# Shaping a minibinder against a DUF336 protein

A tryptophan, with its broad two-ring side chain, stands on a helix in the binding site of our target, a DUF336-domain-containing protein from the yeast family Debaryomycetaceae. Facing it is a 65-residue minibinder.

Target sequence: MTDWYNQTLSQLDDLEYIELPQFQVDTAWTIGNHARDIAVSEFASKSVVIDIRLTSGHVLFHTVTGSGATFDNDEWVRRKAQTVFRFGKSSFYWGQKLRLKGNTLEQNNYISEENYATHGGSIPIRVKGVTGVVGALTISGLAQEQDHELALKVLGKFA

Starting binder: MLQIEKVMARAGLTPEQMLALSDREFHRVLRRYGMRGIPDDPDHPYAQTDMAYLREQARKVLAAQ

The two are predicted to dock like this:
């Protein structure tokens, strides 16, 4: 496990940057199922939510690995992904930024935490040759650094 | 200024007093005085990781005095 809480923002940028060669509906299916396979294998005692959505909020993949997942997990997924879409950085990156600066999200960015979350587990999806973030891969249900590391491990396989 | 230092200042607590709180009380102080994004349920995994991090930061503040 990477020591996520001791990373500088520059170190996080280096660790988290992933570009895919392409991203389509079938790509989302493949990535989502790979995430599910790892979650079932490595976190069998946990209920994990896996979500892939476009910046518009359109959901391409959404699944759960256990009956312990609830609608609360889905709201955490939506809020973490919104942070990615607004800021172009992972939800963990923004959490680390706030920890290092000692600010709340509202104090730093003047936005409501109702629609955003800065806990780890949502990462941007980028495509080679396309400007900007096109979607997010989001994991919910583990410790926040485990959600974050799983998302990076999964997406990085398809870079 | 560290996030935990801001919380302690707003709550009027020393690092020793903050670290003496139970998890339930620690969570309540975080929710009230600075971490509105922490989950409502103190047993939520994200609340647990937020609290663990901030307890460690409070220990560092105490050790530096």

Every structure and outcome here comes from a computer model of the interface, and none is measured. Each mutant carries one or more swaps in the binder and is compared with the working design, the best one so far.

## 1. p.His44Leu

Problem: Binder His44, in a loop, grazes the target's Asp72 and Trp76. What does leucine do here?

Solution: The mutant ranks worse, and the model cannot place it reliably on the target. Histidine's polar ring may suit the neighbouring aspartate or support the loop, but such faint contacts settle little.

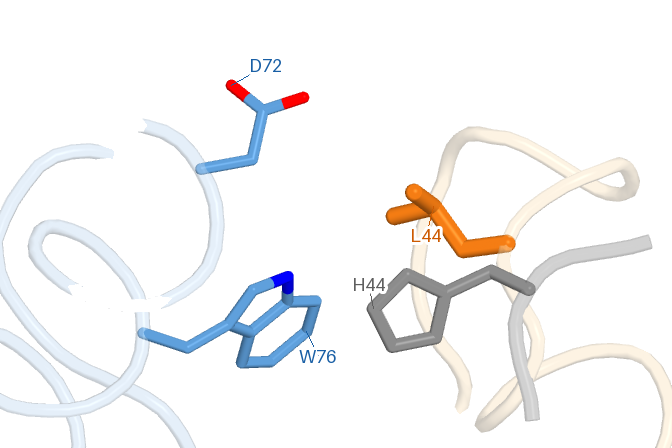
The p.His44Leu swap by target Asp72 and Trp76, with the old side chain gray, the new one orange and target residues blue. Here and below, any dashes link polar atoms that lie close in one sampled model; only those that persist from model to model count as bonds in the text.

## 2. p.His44Gln and p.Asp50Phe

Problem: Binder Asp50, on helix 4, hydrogen-bonds to target His119 and Gln144 and rests against that histidine. What if it becomes phenylalanine while the lightly engaged His44 becomes glutamine?

Solution: The pair scores far below the working design, with no dependable binding geometry. Phenylalanine cannot make aspartate's hydrogen bonds, a plausible cause, though either swap could contribute.

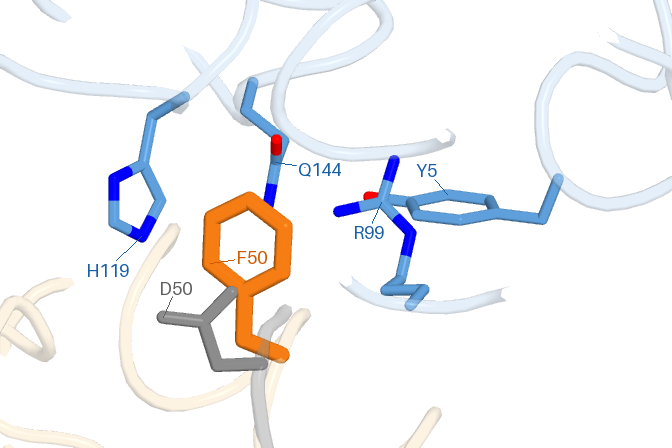
The p.Asp50Phe swap, overlaid on the earlier pose, with target Tyr5, Arg99, His119 and Gln144.

## 3. p.Tyr53Glu

Problem: The ring of binder Tyr53, on helix 4, lies against target Tyr5 and Arg99. How does glutamate compare?

Solution: The swap is predicted to be beneficial and enters the working design. Glu53 still touches Tyr5 but leaves Arg99, so no salt bridge explains the gain.

The binder's far end seems to resettle: Leu2 meets target Leu100, Gln3 moves from Gly102 to Leu98, and Arg10 bonds to the Asn103 backbone. Hydrogen bonds from binder Lys6 to Asn103 and from binder Gly37 to Glu113 disappear. Removing the ring may permit a better overall fit.

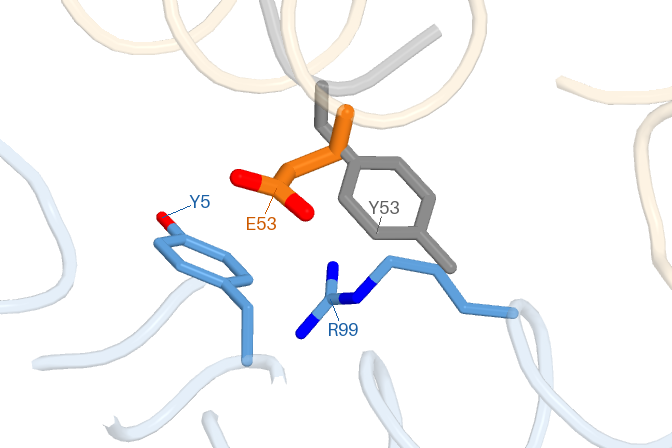
The p.Tyr53Glu swap with target Tyr5 and Arg99.

## 4. p.Gln3Leu and p.Thr49Ser

Problem: Binder Gln3, on helix 1, touches target Leu98 and Arg99 and shares a backbone hydrogen bond with the latter. Binder Thr49, on helix 4, touches Ala143 and bonds to Gln144. What do leucine and serine bring?

Solution: Together they are expected to enhance affinity, and both are kept. Leu3 preserves the old contacts and adds Gly102, while Ser49 holds Gln144 but releases Ala143. Binder Gly34 and Gln57 lose hydrogen bonds to target Asn108 and Arg99, respectively. A nonpolar side chain plausibly suits Leu98, but the credit cannot be divided.

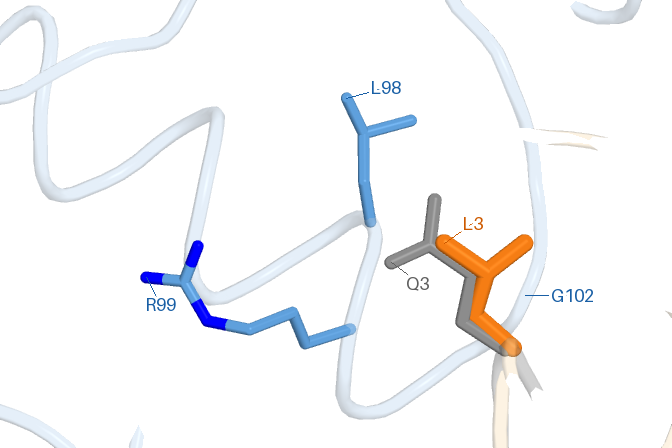
The p.Gln3Leu swap with target Leu98, Arg99 and Gly102.

## 5. p.Pro39Glu

Problem: Pro39, in a binder loop, leans on the target's Trp76. Can glutamate take its place?

Solution: This mutant ranks far worse, and its position on the target becomes uncertain. Proline offers tryptophan a nonpolar ring and stiffens the loop; a flexible, charged side chain probably serves neither purpose.

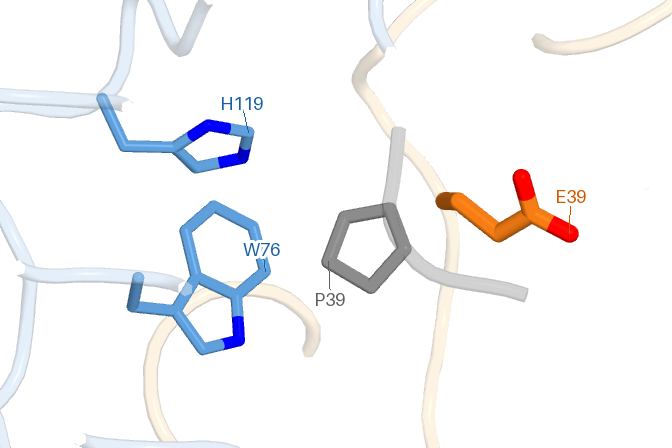
The p.Pro39Glu swap with target Trp76 and His119.

## 6. p.Glu56Arg

Problem: Binder Glu56, on helix 4, has no lasting contact with the target. What follows from reversing its charge?

Solution: Arginine scores above glutamate and joins the working design. It hydrogen-bonds to target Asn6, and binder Lys6 regains its bond to Asn103. Arginine's length and hydrogen-bond donors likely bring a new partner within reach.

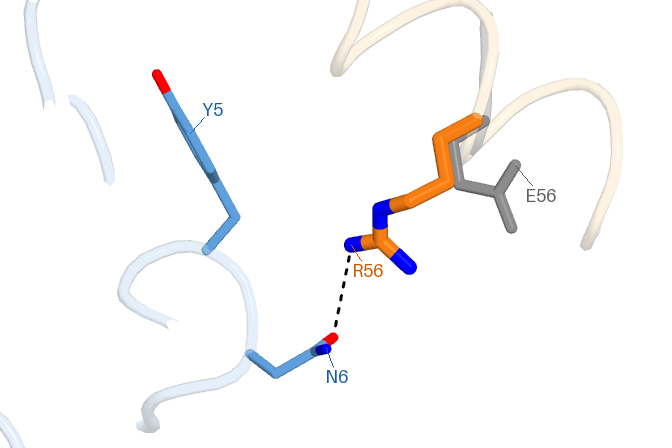
The p.Glu56Arg swap with target Tyr5 and Asn6.

## 7. p.Tyr46Asp and p.Arg56Ala

Problem: Binder Tyr46, on helix 4, nestles among target Trp76, Lys80, His119, Ala143, Gln144 and Asp147, hydrogen-bonding to Lys80 and Asp147. What if it becomes aspartate while Arg56, the partner of target Asn6, becomes alanine?

Solution: Predicted affinity falls sharply. Asp46 forms a salt bridge with Lys80 and touches His119, but gives up the other packing and sits near the like-charged Asp147. Ala56 lets go of the target, and binder Arg36 loses its salt bridge to Glu113. The vacated pocket is a likely culprit, though both swaps remove contacts.

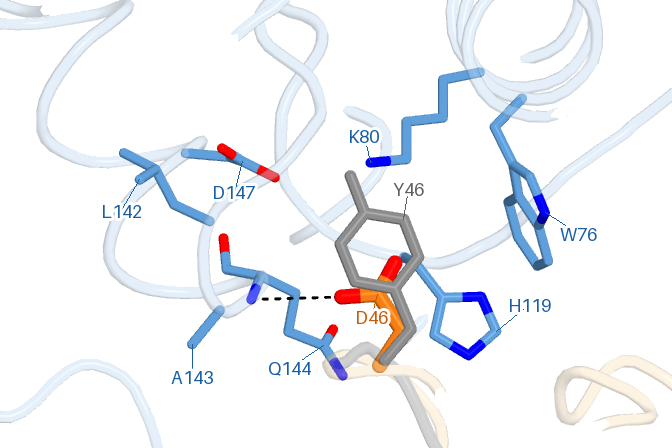
The p.Tyr46Asp swap with target Trp76, Lys80, His119, Leu142, Ala143, Gln144 and Asp147.

## 8. p.Arg36Lys

Problem: From a binder loop, Arg36 makes a salt bridge with target Glu113. How does lysine fare?

Solution: The swap is predicted to be neutral, so arginine stays. Lys36 touches Glu113 without bridging to it, suggesting that the bridge adds little or that a nearby positive charge suffices.

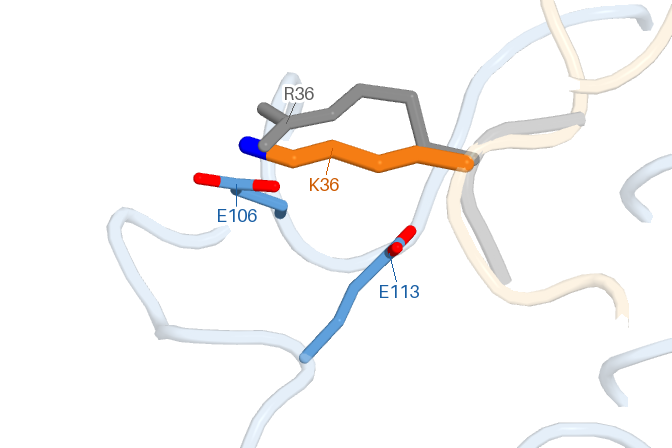
The p.Arg36Lys swap with target Glu106 and Glu113.

## 9. p.Tyr46Glu

Problem: Binder Tyr46 occupies the pocket between target Trp76 and His119, bonding to Lys80 and Asp147. What does glutamate, longer than aspartate, do there on its own?

Solution: It scores far below tyrosine, and no trustworthy arrangement emerges. Here the loss belongs to position 46 alone. Both acids lack the ring and bring negative charge toward Asp147, which probably explains their poor fit.

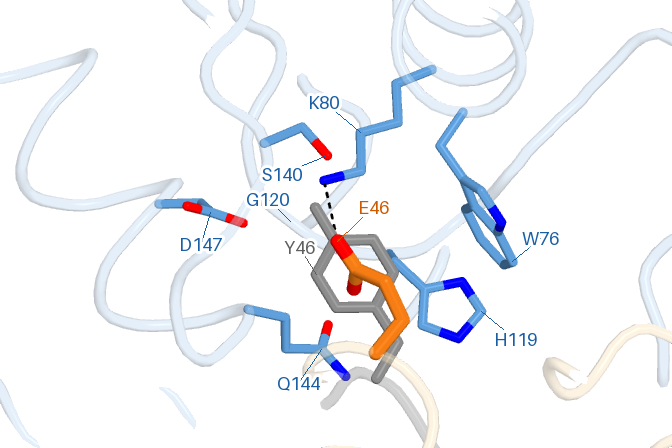
The p.Tyr46Glu swap with target Trp76, Lys80, His119, Gly120, Ser140, Gln144 and Asp147.

## 10. p.Leu3Phe

Problem: Binder Leu3 fits against target Leu98, Arg99 and Gly102. What about a larger nonpolar residue?

Solution: Phenylalanine is expected to reduce affinity. It keeps Gly102 and Arg99, including the backbone bond, but loses Leu98. Binder Leu54 also parts from Arg99, and the Arg36 bridge to target Glu113 breaks. The flat ring seems to fit less well than branched leucine.

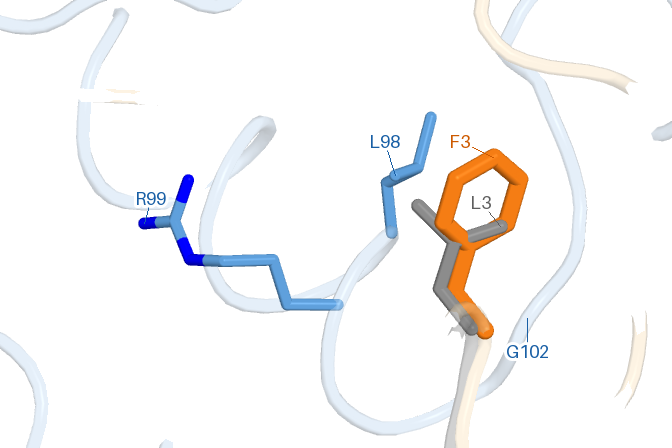
The p.Leu3Phe swap with target Leu98, Arg99 and Gly102.

## 11. p.Ile38Lys and p.Lys60Ser

Problem: Binder Ile38, in a loop, brushes target His119, and binder Lys60, on helix 4, brushes Asn6. What happens with lysine and serine in their places?

Solution: The mutant ranks far worse and cannot be positioned with confidence. The old contacts are too slight to explain this. Isoleucine might support its loop, but neither swap is tested alone.

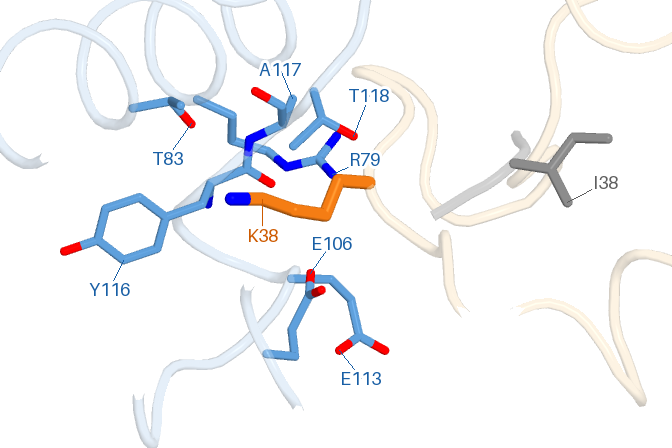
The p.Ile38Lys swap, overlaid on the earlier pose, with target Arg79, Thr83, Glu106, Glu113, Tyr116, Ala117 and Thr118.

## 12. p.Leu3Ser and p.Pro45Ala

Problem: Binder Leu3 covers target Leu98, Arg99 and Gly102, while Pro45, on helix 4, just reaches Leu142. What do serine and alanine do?

Solution: The combination is predicted to be strongly deleterious. Ser3 only skims Gly102, and Ala45 skims Leu142 and Ala143. Binder Leu2, Lys6 and Arg36 lose their holds on Leu100, Gly102 and Glu113, respectively, although binder Gly37 regains its bond to Glu113. Serine may be too small to seat helix 1, and losing proline may add to the cost.

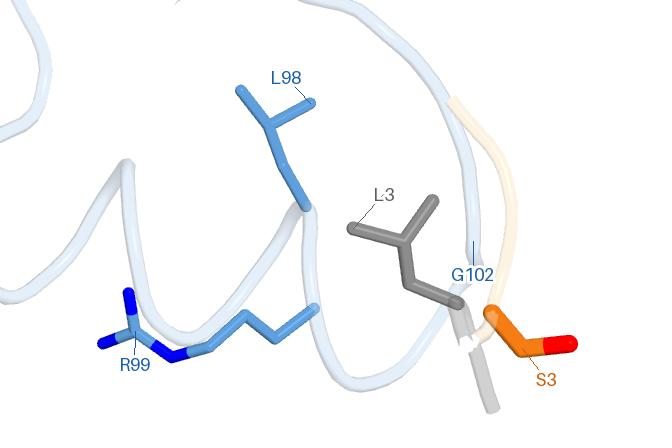
The p.Leu3Ser swap with target Leu98, Arg99 and Gly102.

## 13. p.Lys6His and p.Asp50Thr

Problem: Binder Lys6 touches target Gly102 and bonds to Asn103; binder Asp50 bonds to His119 and Gln144. Can histidine and threonine stand in?

Solution: They score far below the working design. His6 keeps only Gly102, and Thr50 only Gln144. Binder Tyr46 gains a bond to target Ser140, while Arg36 loses its bridge. The shorter reach of both replacements may be responsible, in unknown shares.

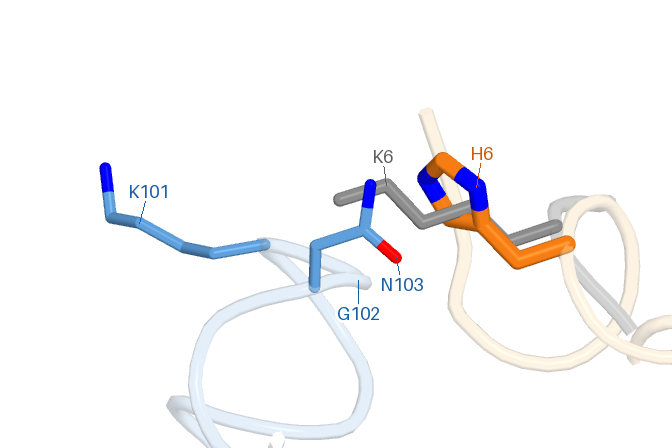
The p.Lys6His swap with target Lys101, Gly102 and Asn103.

## 14. p.Asp50Tyr

Problem: Tyrosine can also form hydrogen bonds. How does it do in place of binder Asp50, between target His119 and Gln144?

Solution: A large drop in affinity is predicted, with no convincing placement. Taken with the phenylalanine and threonine mutants, this suggests that the spot favors a compact carboxylate able to engage both partners.

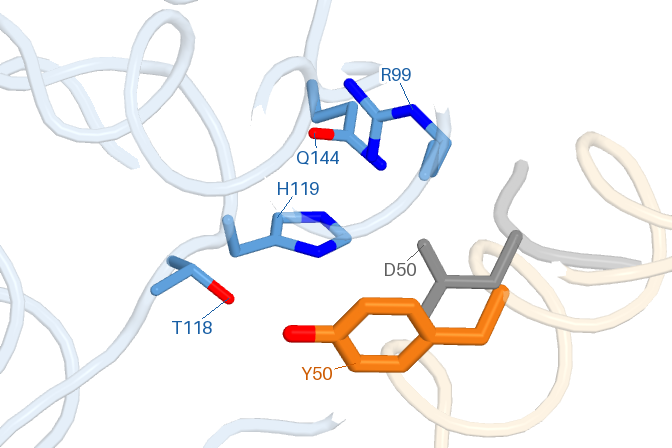
The p.Asp50Tyr swap with target Arg99, Thr118, His119 and Gln144.

## 15. p.Gln57Met

Problem: Binder Gln57, on helix 4, now makes only glancing contact with target Arg99. What does methionine change?

Solution: The ranking hardly moves, and glutamine remains. Met57 does settle against Arg99, but the added packing apparently brings no net gain.

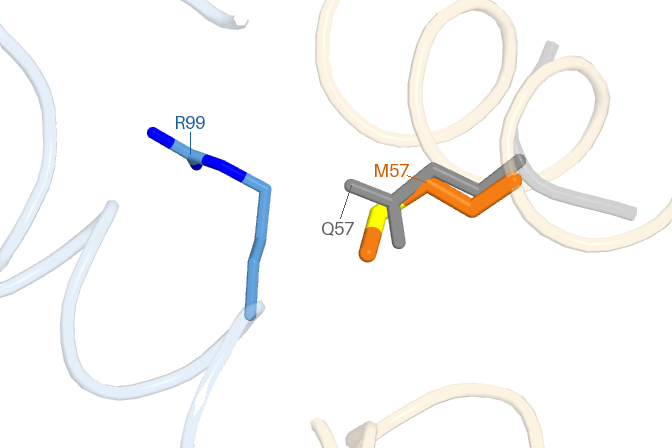
The p.Gln57Met swap with target Arg99.

## 16. p.Leu2Asp

Problem: Leu2, at the binder's tip, rests on target Leu100. What is the effect of an acid here?

Solution: The mutant scores level with the working design, which keeps leucine. Asp2 still touches Leu100, so this contact seems to depend little on side-chain chemistry.

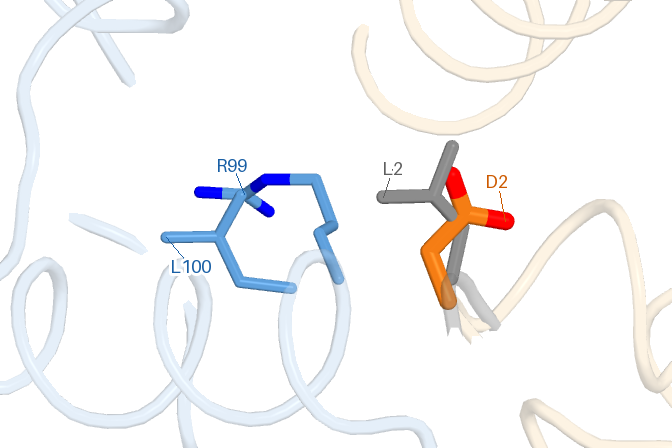
The p.Leu2Asp swap with target Arg99 and Leu100.

## 17. p.Met1Arg

Problem: Binder Met1 hovers by target Leu100, Lys101 and Gly102. How does arginine compare?

Solution: Expected affinity is about unchanged, and the swap is not adopted. Arg1 bonds to Gly102 backbone to backbone, which asks nothing particular of its side chain.

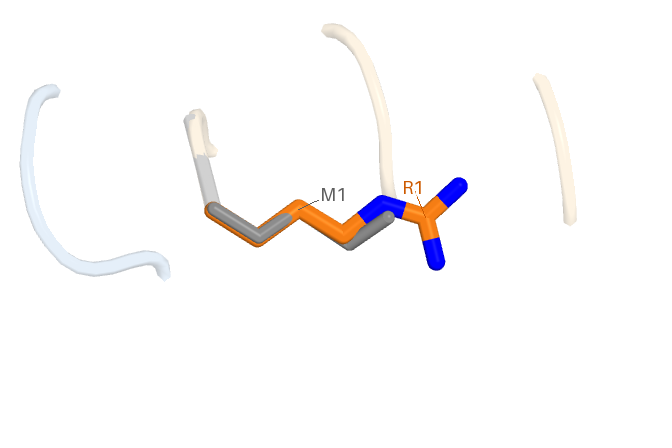
The p.Met1Arg swap, with no target residue near enough to draw.

## What the target wants

The best design carries p.Gln3Leu, p.Thr49Ser, p.Tyr53Glu and p.Glu56Arg. It ranks far better than the start, and its interface is modelled with confidence.

Final binder: MLLIEKVMARAGLTPEQMLALSDREFHRVLRRYGMRGIPDDPDHPYAQSDMAELRRQARKVLAAQ

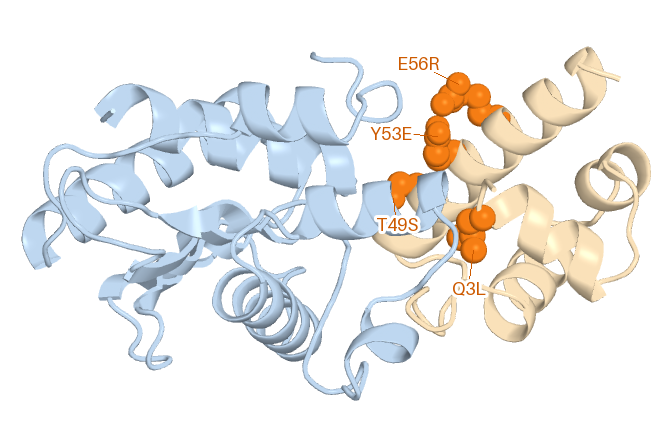
The final complex, with the target pale blue, the binder pale orange and the changed side chains as orange spheres.

The predictions favor a core of binder Tyr46 in the pocket by target Trp76, Lys80 and Asp147, Asp50 bonding to His119 and Gln144, and Pro39 against Trp76. Around it, they favor a medium, branched nonpolar residue at binder position 3 beside target Leu98, glutamate over tyrosine at 53, and arginine at 56 reaching Asn6. Binder Ser49 and Lys6 supply hydrogen bonds to Gln144 and Asn103, though neither is tested alone.

Binder positions 1, 2, 36 and 57 tolerate the replacements tried. The predictions argue against acids at 39 or 46, aromatic rings at 3 or 50, and leucine at 44, where even a residue that scarcely meets the target appears to matter.